Q: What surface does the binder cover? The target is a DUF3630 domain-containing protein from Pseudomonas: MKQLEFEKVGDINSFFPYLCVYFKGESEPFMDVGISEKGVIEFTFYPSKKNVVLSISQWEELSARAQVFLMAELRNKEFE

The starting binder is a nanobody: EVQLVESGGGLVQAGGSLRLSCVASGISIKDDFLAWYRQPPGNERDWVATIDDDLIFYADSVKGRFTVSRDNAKNTLYLQMNSLEPEDTATYYCWDDKYDIWGQGTLVTVSS

Predicted starting complex, target first:
């Protein structure tokens, strides 16, 4: 099972950036983590020709990384 | 040269405790996103815990038993493991997101 990688990406049309999620070694993300205007984490899974399979460990890692991302972004807006 | 070195692994009976260390050299880990992973024998590497600044998260399987901490003066990340179970047997790795580097791992064996 491939390791997850995370990349923050700016979005000029959104108040917050997105956190793109990749399987290591793949050039395209399979999902992103976004933040709504009300500060709620939103997961967006992209259409794909193959199934996306996550272990429970990967699911927990994703959740933890998303929460870190949210808190960091809320903190950054506080200091702008 | 950037390097992470884990230590503190060993053989322990179920219910026991161990403290793992991950000493960084060539960089400061002070503001880095750091994580612990473990690889049970014959299995994939699993996420254990994450620390970024004051934000700390744990896998459900270790919550309440494991504690992550960072000593910036010693440039060291720690994993305190209490109430160890045979299922915690694995090679434990630290990882620094900024540099995408891993330590060599330290083996923890928990006997019943």
């Amino acid at each position: 099972m491939k390791q997850l990688e995370f990349e923050k990406v700016g979005d000029i049309n959104s108040f917050f950036p997105y956190l793109c999620v990749y399987f290591k070694g793949e050039s395209e993300p399979f999902m992103d983590v976004g933040i709504s205007e009300k500060g709620v984490i939103e997961f967006t899974f992209y259409p794909s020709k193959k199934n996306v399979v996550l272990s429970i460990s990967q699911w927990e890692e994703l959740s933890a990384r998303a929460q870190v991302f949210l808190m960091a972004e809320l903190r950054n807006k506080e200091f702008e | 040269e950037v390097q992470l070195v884990e230590s503190g692994g060993g053989l322990v009976q179920a219910g026991g405790s161990l403290r793992l260390s991950c000493v960084a050299s060539g960089i400061s880990i002070k503001d880095d996103f750091l994580a612990w992973y473990r690889q049970p024998p014959g299995n994939e590497r699993d996420w254990v815990a994450t620390i970024d600044d004051d934000l700390i998260f744990y896998a459900d399987s270790v919550k309440g038993r494991f504690t992550v901490s960072r000593d910036n003066a010693k440039n060291t990340l720690y994993l305190q493991m209490n109430s160890l179970e045979p299922e915690d047997t694995a090679t434990y790795y630290c990882w620094d997101d900024k540099y995408d580097i891993w330590g060599q791992g330290t083996l923890v064996t928990v006997s019943s």

A: Mainly one helical face of the target, from Ser57 to Arg75, plus its N-terminus. Ala64, Val68 and Met71 form a nonpolar patch, flanked by Glu60, Glu61, Arg65 and Arg75. Numbering is sequential along each chain, not by an antibody scheme. All structures and binding effects here are computed, not measured.

Q: Would the binder bind better or worse after p.Leu55Pro?

A: Worse, by prediction. In the binder's CDR2, Leu55 rests against the target's Val68 and Met71. Proline keeps only Met71, and neighbouring Asp54 loses its salt bridge to the target's Arg75. Proline's constrained backbone may distort the loop.

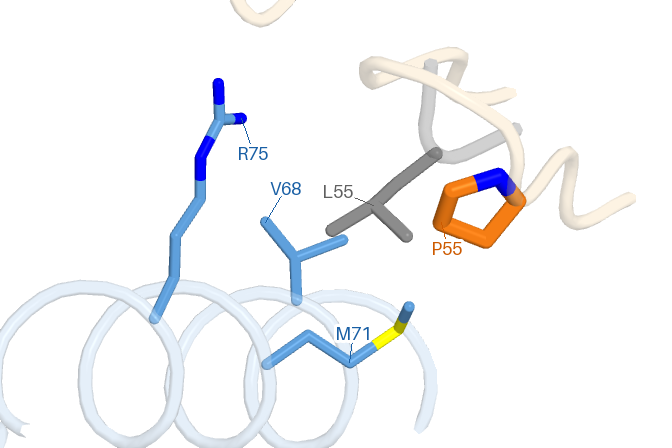
The p.Leu55Pro site with target Val68, Met71 and Arg75, showing the old side chain in gray, the new in orange and target residues in blue. The close-ups each come from a single predicted structure, whose polar contacts are dashed; the discussion ignores those that don't recur across predictions.

Q: Does p.Asp100Arg improve complementarity with the target?

A: Yes, predicted binding improves. Asp100 in CDR3 sits near the target's Glu5, another negative charge. Arginine removes that pairing and hydrogen-bonds to the backbone of target Phe6. Relief of repulsion plausibly contributes. This mutant becomes the running best.

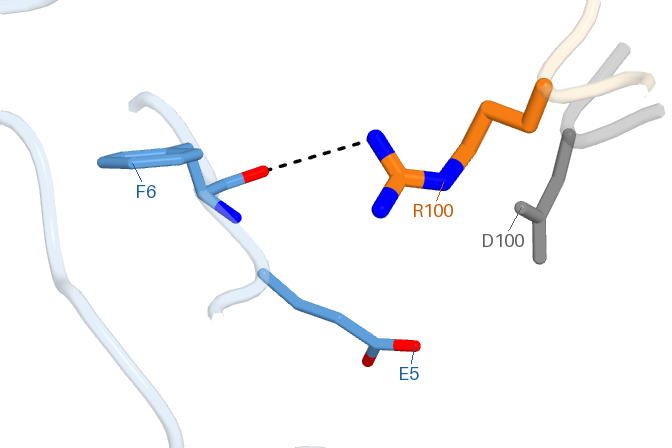
The p.Asp100Arg site with target Glu5 and Phe6.

Q: What is your verdict on p.Leu55Thr: a help, a hindrance, or neither?

A: Neither, in the model, so Leu55 stays. Threonine keeps the target's Met71 and gives up Val68, while the binder's Arg100 and Trp102 gain a salt bridge to Glu5 and contact with Gln3, respectively. Since proline also loses Val68, that loss alone probably doesn't explain its penalty.

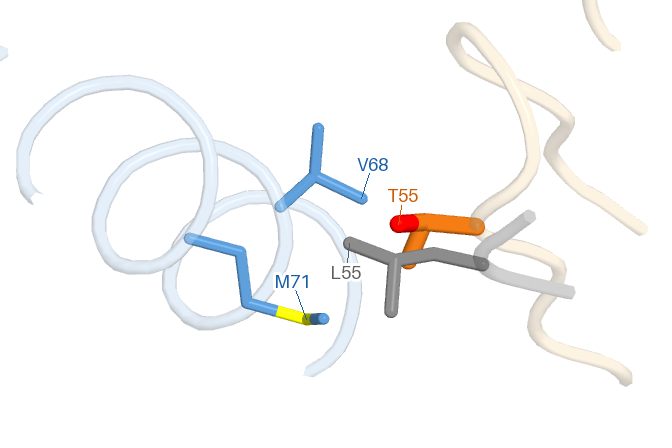
The p.Leu55Thr site with target Val68 and Met71.

Q: Are p.Asp53Trp, p.Ala59Gln and p.Asp97Gly together bad news for binding?

A: Yes, very bad news for predicted binding. Asp53 in CDR2 and Asp97 in CDR3 form salt bridges with the target's Arg75 and Arg65, while Ala59 only grazes its Glu60. The mutant has no reliable placement on the target. Removing two acids is a plausible cause, but the mutations can't be separated.

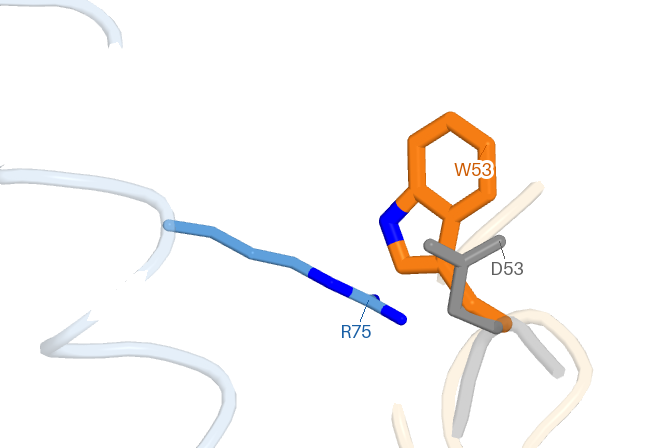
The p.Asp53Trp site with target Arg75, with the mutant overlaid on the earlier design's pose.

Q: Does the p.Asp53Glu mutant outperform the running best?

A: No, they are predicted to perform alike. Glutamate is one carbon longer but keeps the charge and the salt bridge to the target's Arg75, whose flexible side chain can presumably meet either acid. Asp53 is retained.

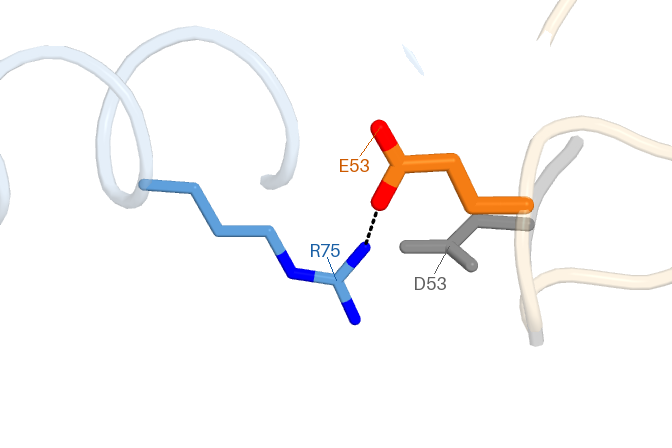
The p.Asp53Glu site with target Arg75.

Q: Comment on whether combining p.Phe33Ser, p.Asp52Glu and p.Phe57Tyr favours or disfavours binding.

A: It strongly disfavours predicted binding. The binder's Phe33, Asp52 and Phe57 all touch the target's Val68, with Phe33 also against Arg65 and Phe57 against Ala64 and Gln67. The mutant's position is too uncertain to read new contacts, so no single mutation can be blamed.

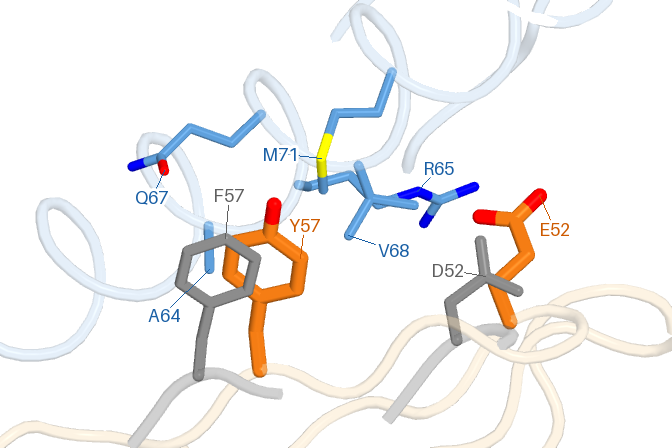
The p.Phe57Tyr and p.Asp52Glu sites with target Ala64, Arg65, Gln67, Val68 and Met71.

Q: Would binding be better or worse after p.Asp54Tyr?

A: Worse, the model suggests. The binder's Asp54 pairs with the target's Arg75, whereas tyrosine merely brushes Arg75 and Met71. An uncharged ring with so little contact seems a poor exchange for a salt bridge.

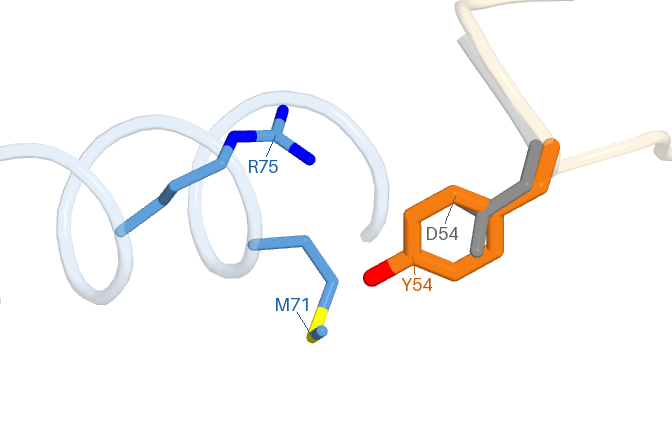
The p.Asp54Tyr site with target Met71 and Arg75.

Q: Does p.Phe33Tyr improve the fit at the interface?

A: Yes, computed binding improves, making this the running best. The CDR1 ring lies against the target's Arg65 and Val68 both before and after, and the binder's Trp102 gains contact with Gln3. The added hydroxyl has no evident partner, so the contacts don't clearly explain the gain.

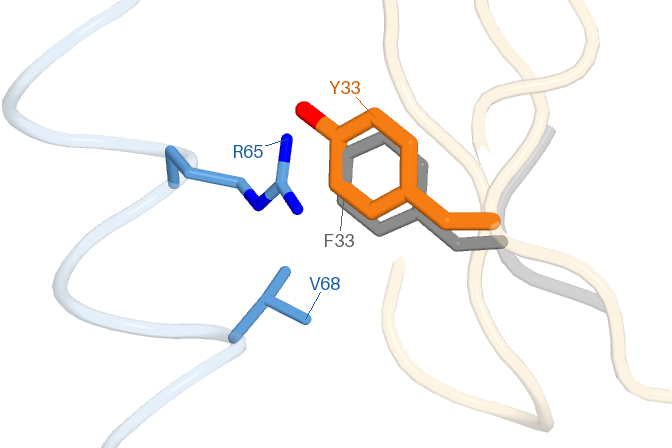
The p.Phe33Tyr site with target Arg65 and Val68.

Q: Taken together, are p.Asp52Tyr, p.Asp53Glu and p.Ala59Leu a help, a hindrance, or neither?

A: A predicted help, and all three carry forward. Tyr52 extends aspartate's contact with the target's Val68 to Ala72. Glu53 keeps the Arg75 salt bridge and also lies along that side chain. Leu59 meets the target's Ser57, although the binder's Asp46 loses contact with that serine and Trp47 its hydrogen bond to it. As p.Asp53Glu alone is neutral, the larger residues at 52 and 59 may matter more, but their shares are unknown.

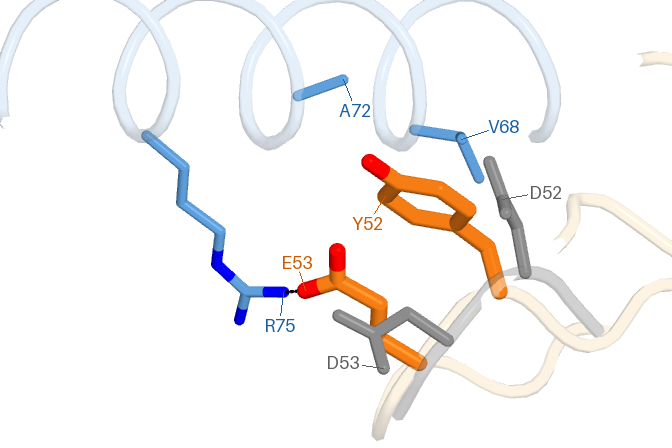
The p.Asp52Tyr and p.Asp53Glu sites with target Val68, Ala72 and Arg75.

Q: Is p.Asp97Leu bad news for binding?

A: Yes, predicted binding falls sharply. Leucine cannot replace aspartate's salt bridge to the target's Arg65 and hardly reaches it. Nearby in CDR3, Arg100 also loses its hydrogen bond to target Phe6. The charge pair may help hold this loop in place.

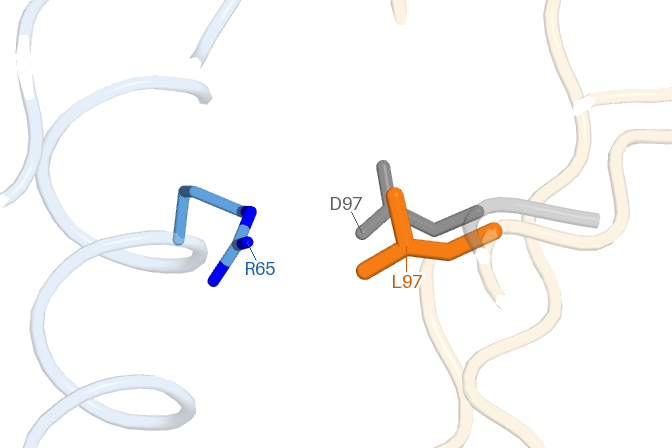
The p.Asp97Leu site with target Arg65.

Q: Does the p.Tyr33Ser mutant outperform the running best?

A: No, their computed binding is similar, and Tyr33 stays. Serine loses the target's Arg65 and only skims Val68. The binder's Asp54 also loses its Arg75 salt bridge, while Tyr52 gains contact with Met71. That gain might compensate, though the contacts don't fully account for the tolerance.

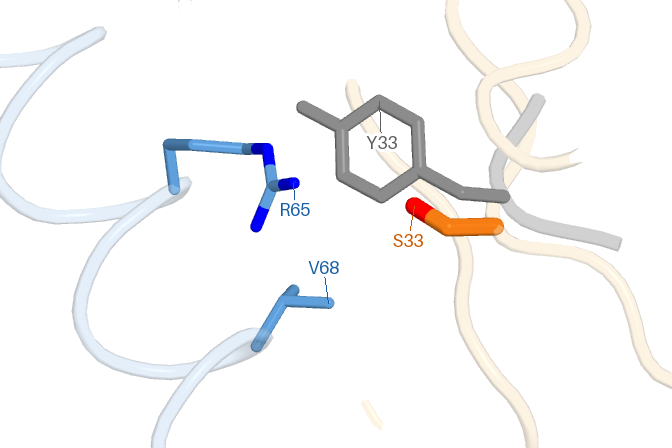
The p.Tyr33Ser site with target Arg65 and Val68.

Q: Do p.Tyr52Phe, p.Phe57Tyr and p.Asp97Thr together favour or disfavour binding?

A: They heavily disfavour it in the prediction. Phe52 still meets the target's Val68 and Ala72, and Tyr57 its Ala64, Gln67 and Val68. Thr97, however, gives up the Arg65 salt bridge and makes no lasting contact. Given the leucine result, position 97 is the likeliest cause, though the ring changes aren't cleared.

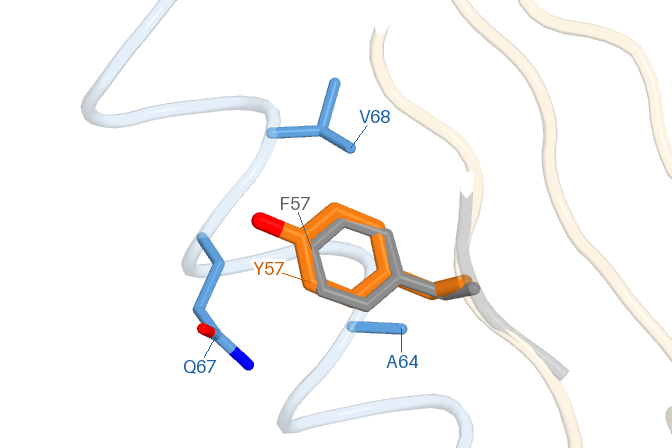
The p.Phe57Tyr site with target Ala64, Gln67 and Val68.

Q: Would the binder do better or worse after p.Arg100Lys?

A: Neither, predicted binding is similar, so arginine remains. Lysine loses the hydrogen bond to the target's Phe6 and sits near its like-charged Arg65. This suggests that the earlier gain owes more to replacing the negative charge than to that particular bond.

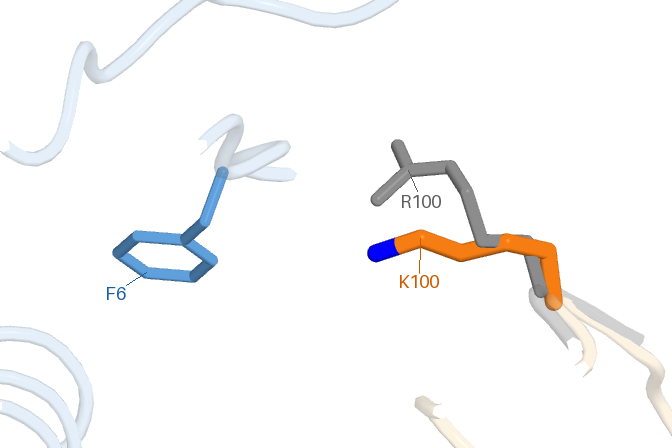
The p.Arg100Lys site with target Phe6.

Q: Does p.Thr50Ile improve complementarity?

A: No, modelled binding worsens. Thr50 in CDR2 scarcely touches the target's Val68, and isoleucine makes only glancing contact with Val68 and Ala64. The binder's Trp47 gains a hydrogen bond to the backbone of target Ser57, but its Asp46 comes near the target's Glu61. That repulsion may contribute, with little new packing to offset it.

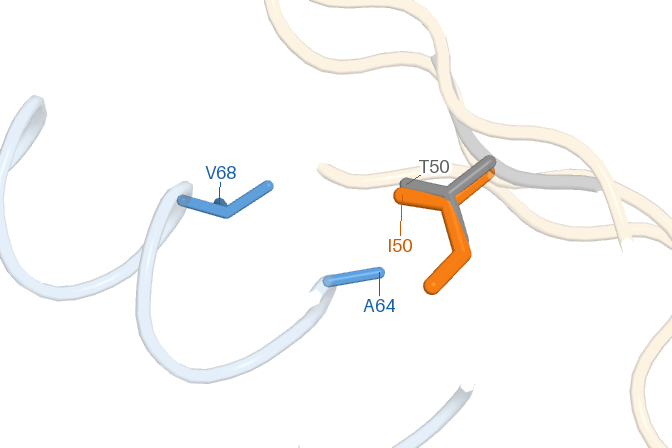
The p.Thr50Ile site with target Ala64 and Val68.

Q: And your verdict on p.Phe57Val?

A: A major hindrance, as computed. The binder's Phe57 spans the target's Ala64, Gln67 and Val68, whereas valine reaches only Ala64. Both are hydrophobic, so the missing size and reach probably explain the loss.

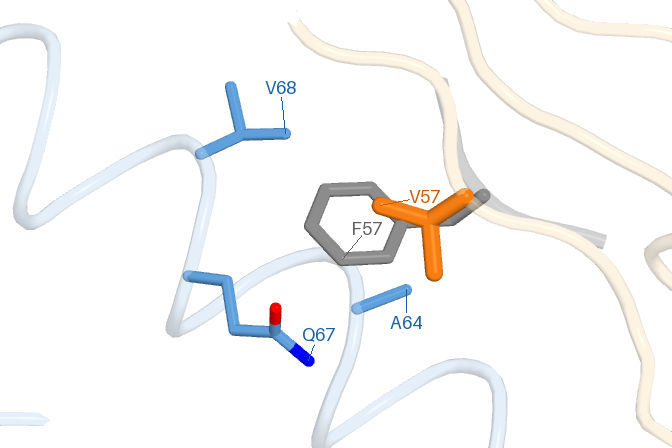
The p.Phe57Val site with target Ala64, Gln67 and Val68.

Q: Is p.Tyr52Val bad news for the binder?

A: Yes, a large drop in binding is predicted. Valine keeps the target's Val68 but falls short of Ala72, and the binder's Glu53 no longer lies against Arg75. The ring appears to cover more of the helix and may support its neighbour.

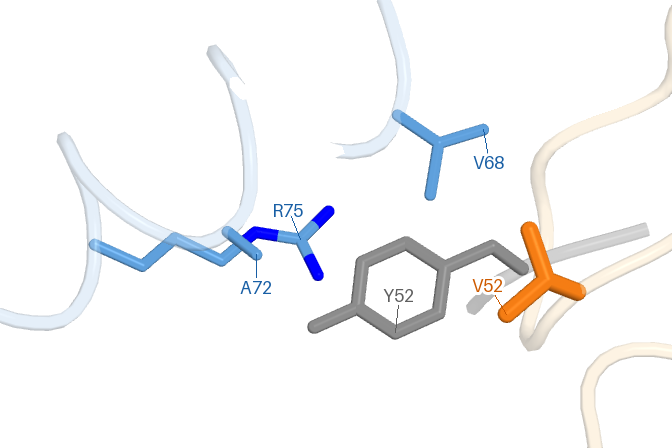
The p.Tyr52Val site with target Val68, Ala72 and Arg75.

Q: Does the p.Leu59Glu mutant outperform the running best?

A: No, it is predicted to underperform badly. The binder loses leucine's contact with the target's Ser57 and places a negative charge beside its Glu60. Repulsion and lost packing probably both count.

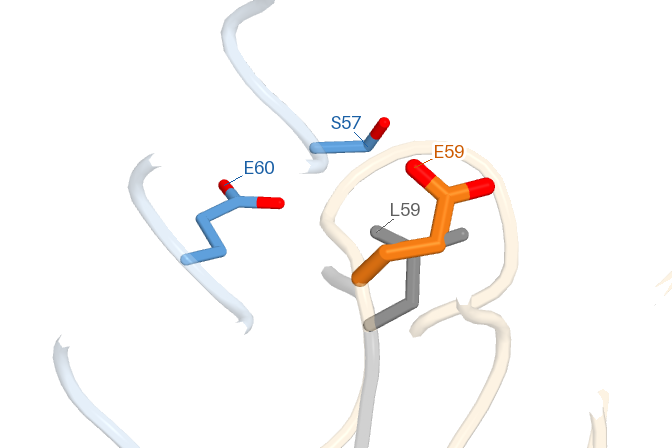
The p.Leu59Glu site with target Ser57 and Glu60.

Q: Which design is best overall?

A: The one carrying p.Phe33Tyr, p.Asp52Tyr, p.Asp53Glu, p.Ala59Leu and p.Asp100Arg. It is predicted to bind far better than the start, with a confidently modelled interface: EVQLVESGGGLVQAGGSLRLSCVASGISIKDDYLAWYRQPPGNERDWVATIYEDLIFYLDSVKGRFTVSRDNAKNTLYLQMNSLEPEDTATYYCWDDKYRIWGQGTLVTVSS

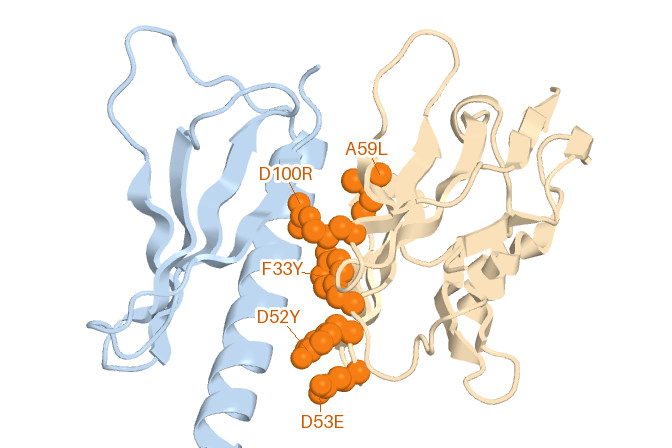
The final complex, with the target in pale blue, the binder in pale orange and side chains that differ from the start as orange spheres.

Q: What does this target want from a binder?

A: The predictions favour aromatic coverage of the helix, with complementary charges around it. The binder's Phe57 and Tyr52 cover the target from Ala64 to Ala72, and valine is a poor substitute for either. Acids suit the target's arginines: binder Asp97 for Arg65, and Asp54 plus either acid at 53 for Arg75. Leucine suits binder position 59, and arginine or lysine position 100. Framework Tyr37 and Trp47, with Asp60, contact the region around the target's Glu60 and Glu61, though none is tested by mutation.

Binder positions 33 and 55 are more forgiving: tyrosine is favoured over phenylalanine at 33, yet serine is tolerated alongside Tyr52, and threonine can replace Leu55. The predictions argue against losing the acid at 97, tyrosine at 54, proline at 55, isoleucine at 50, and acids at 59 or 100, where they face the target's glutamates.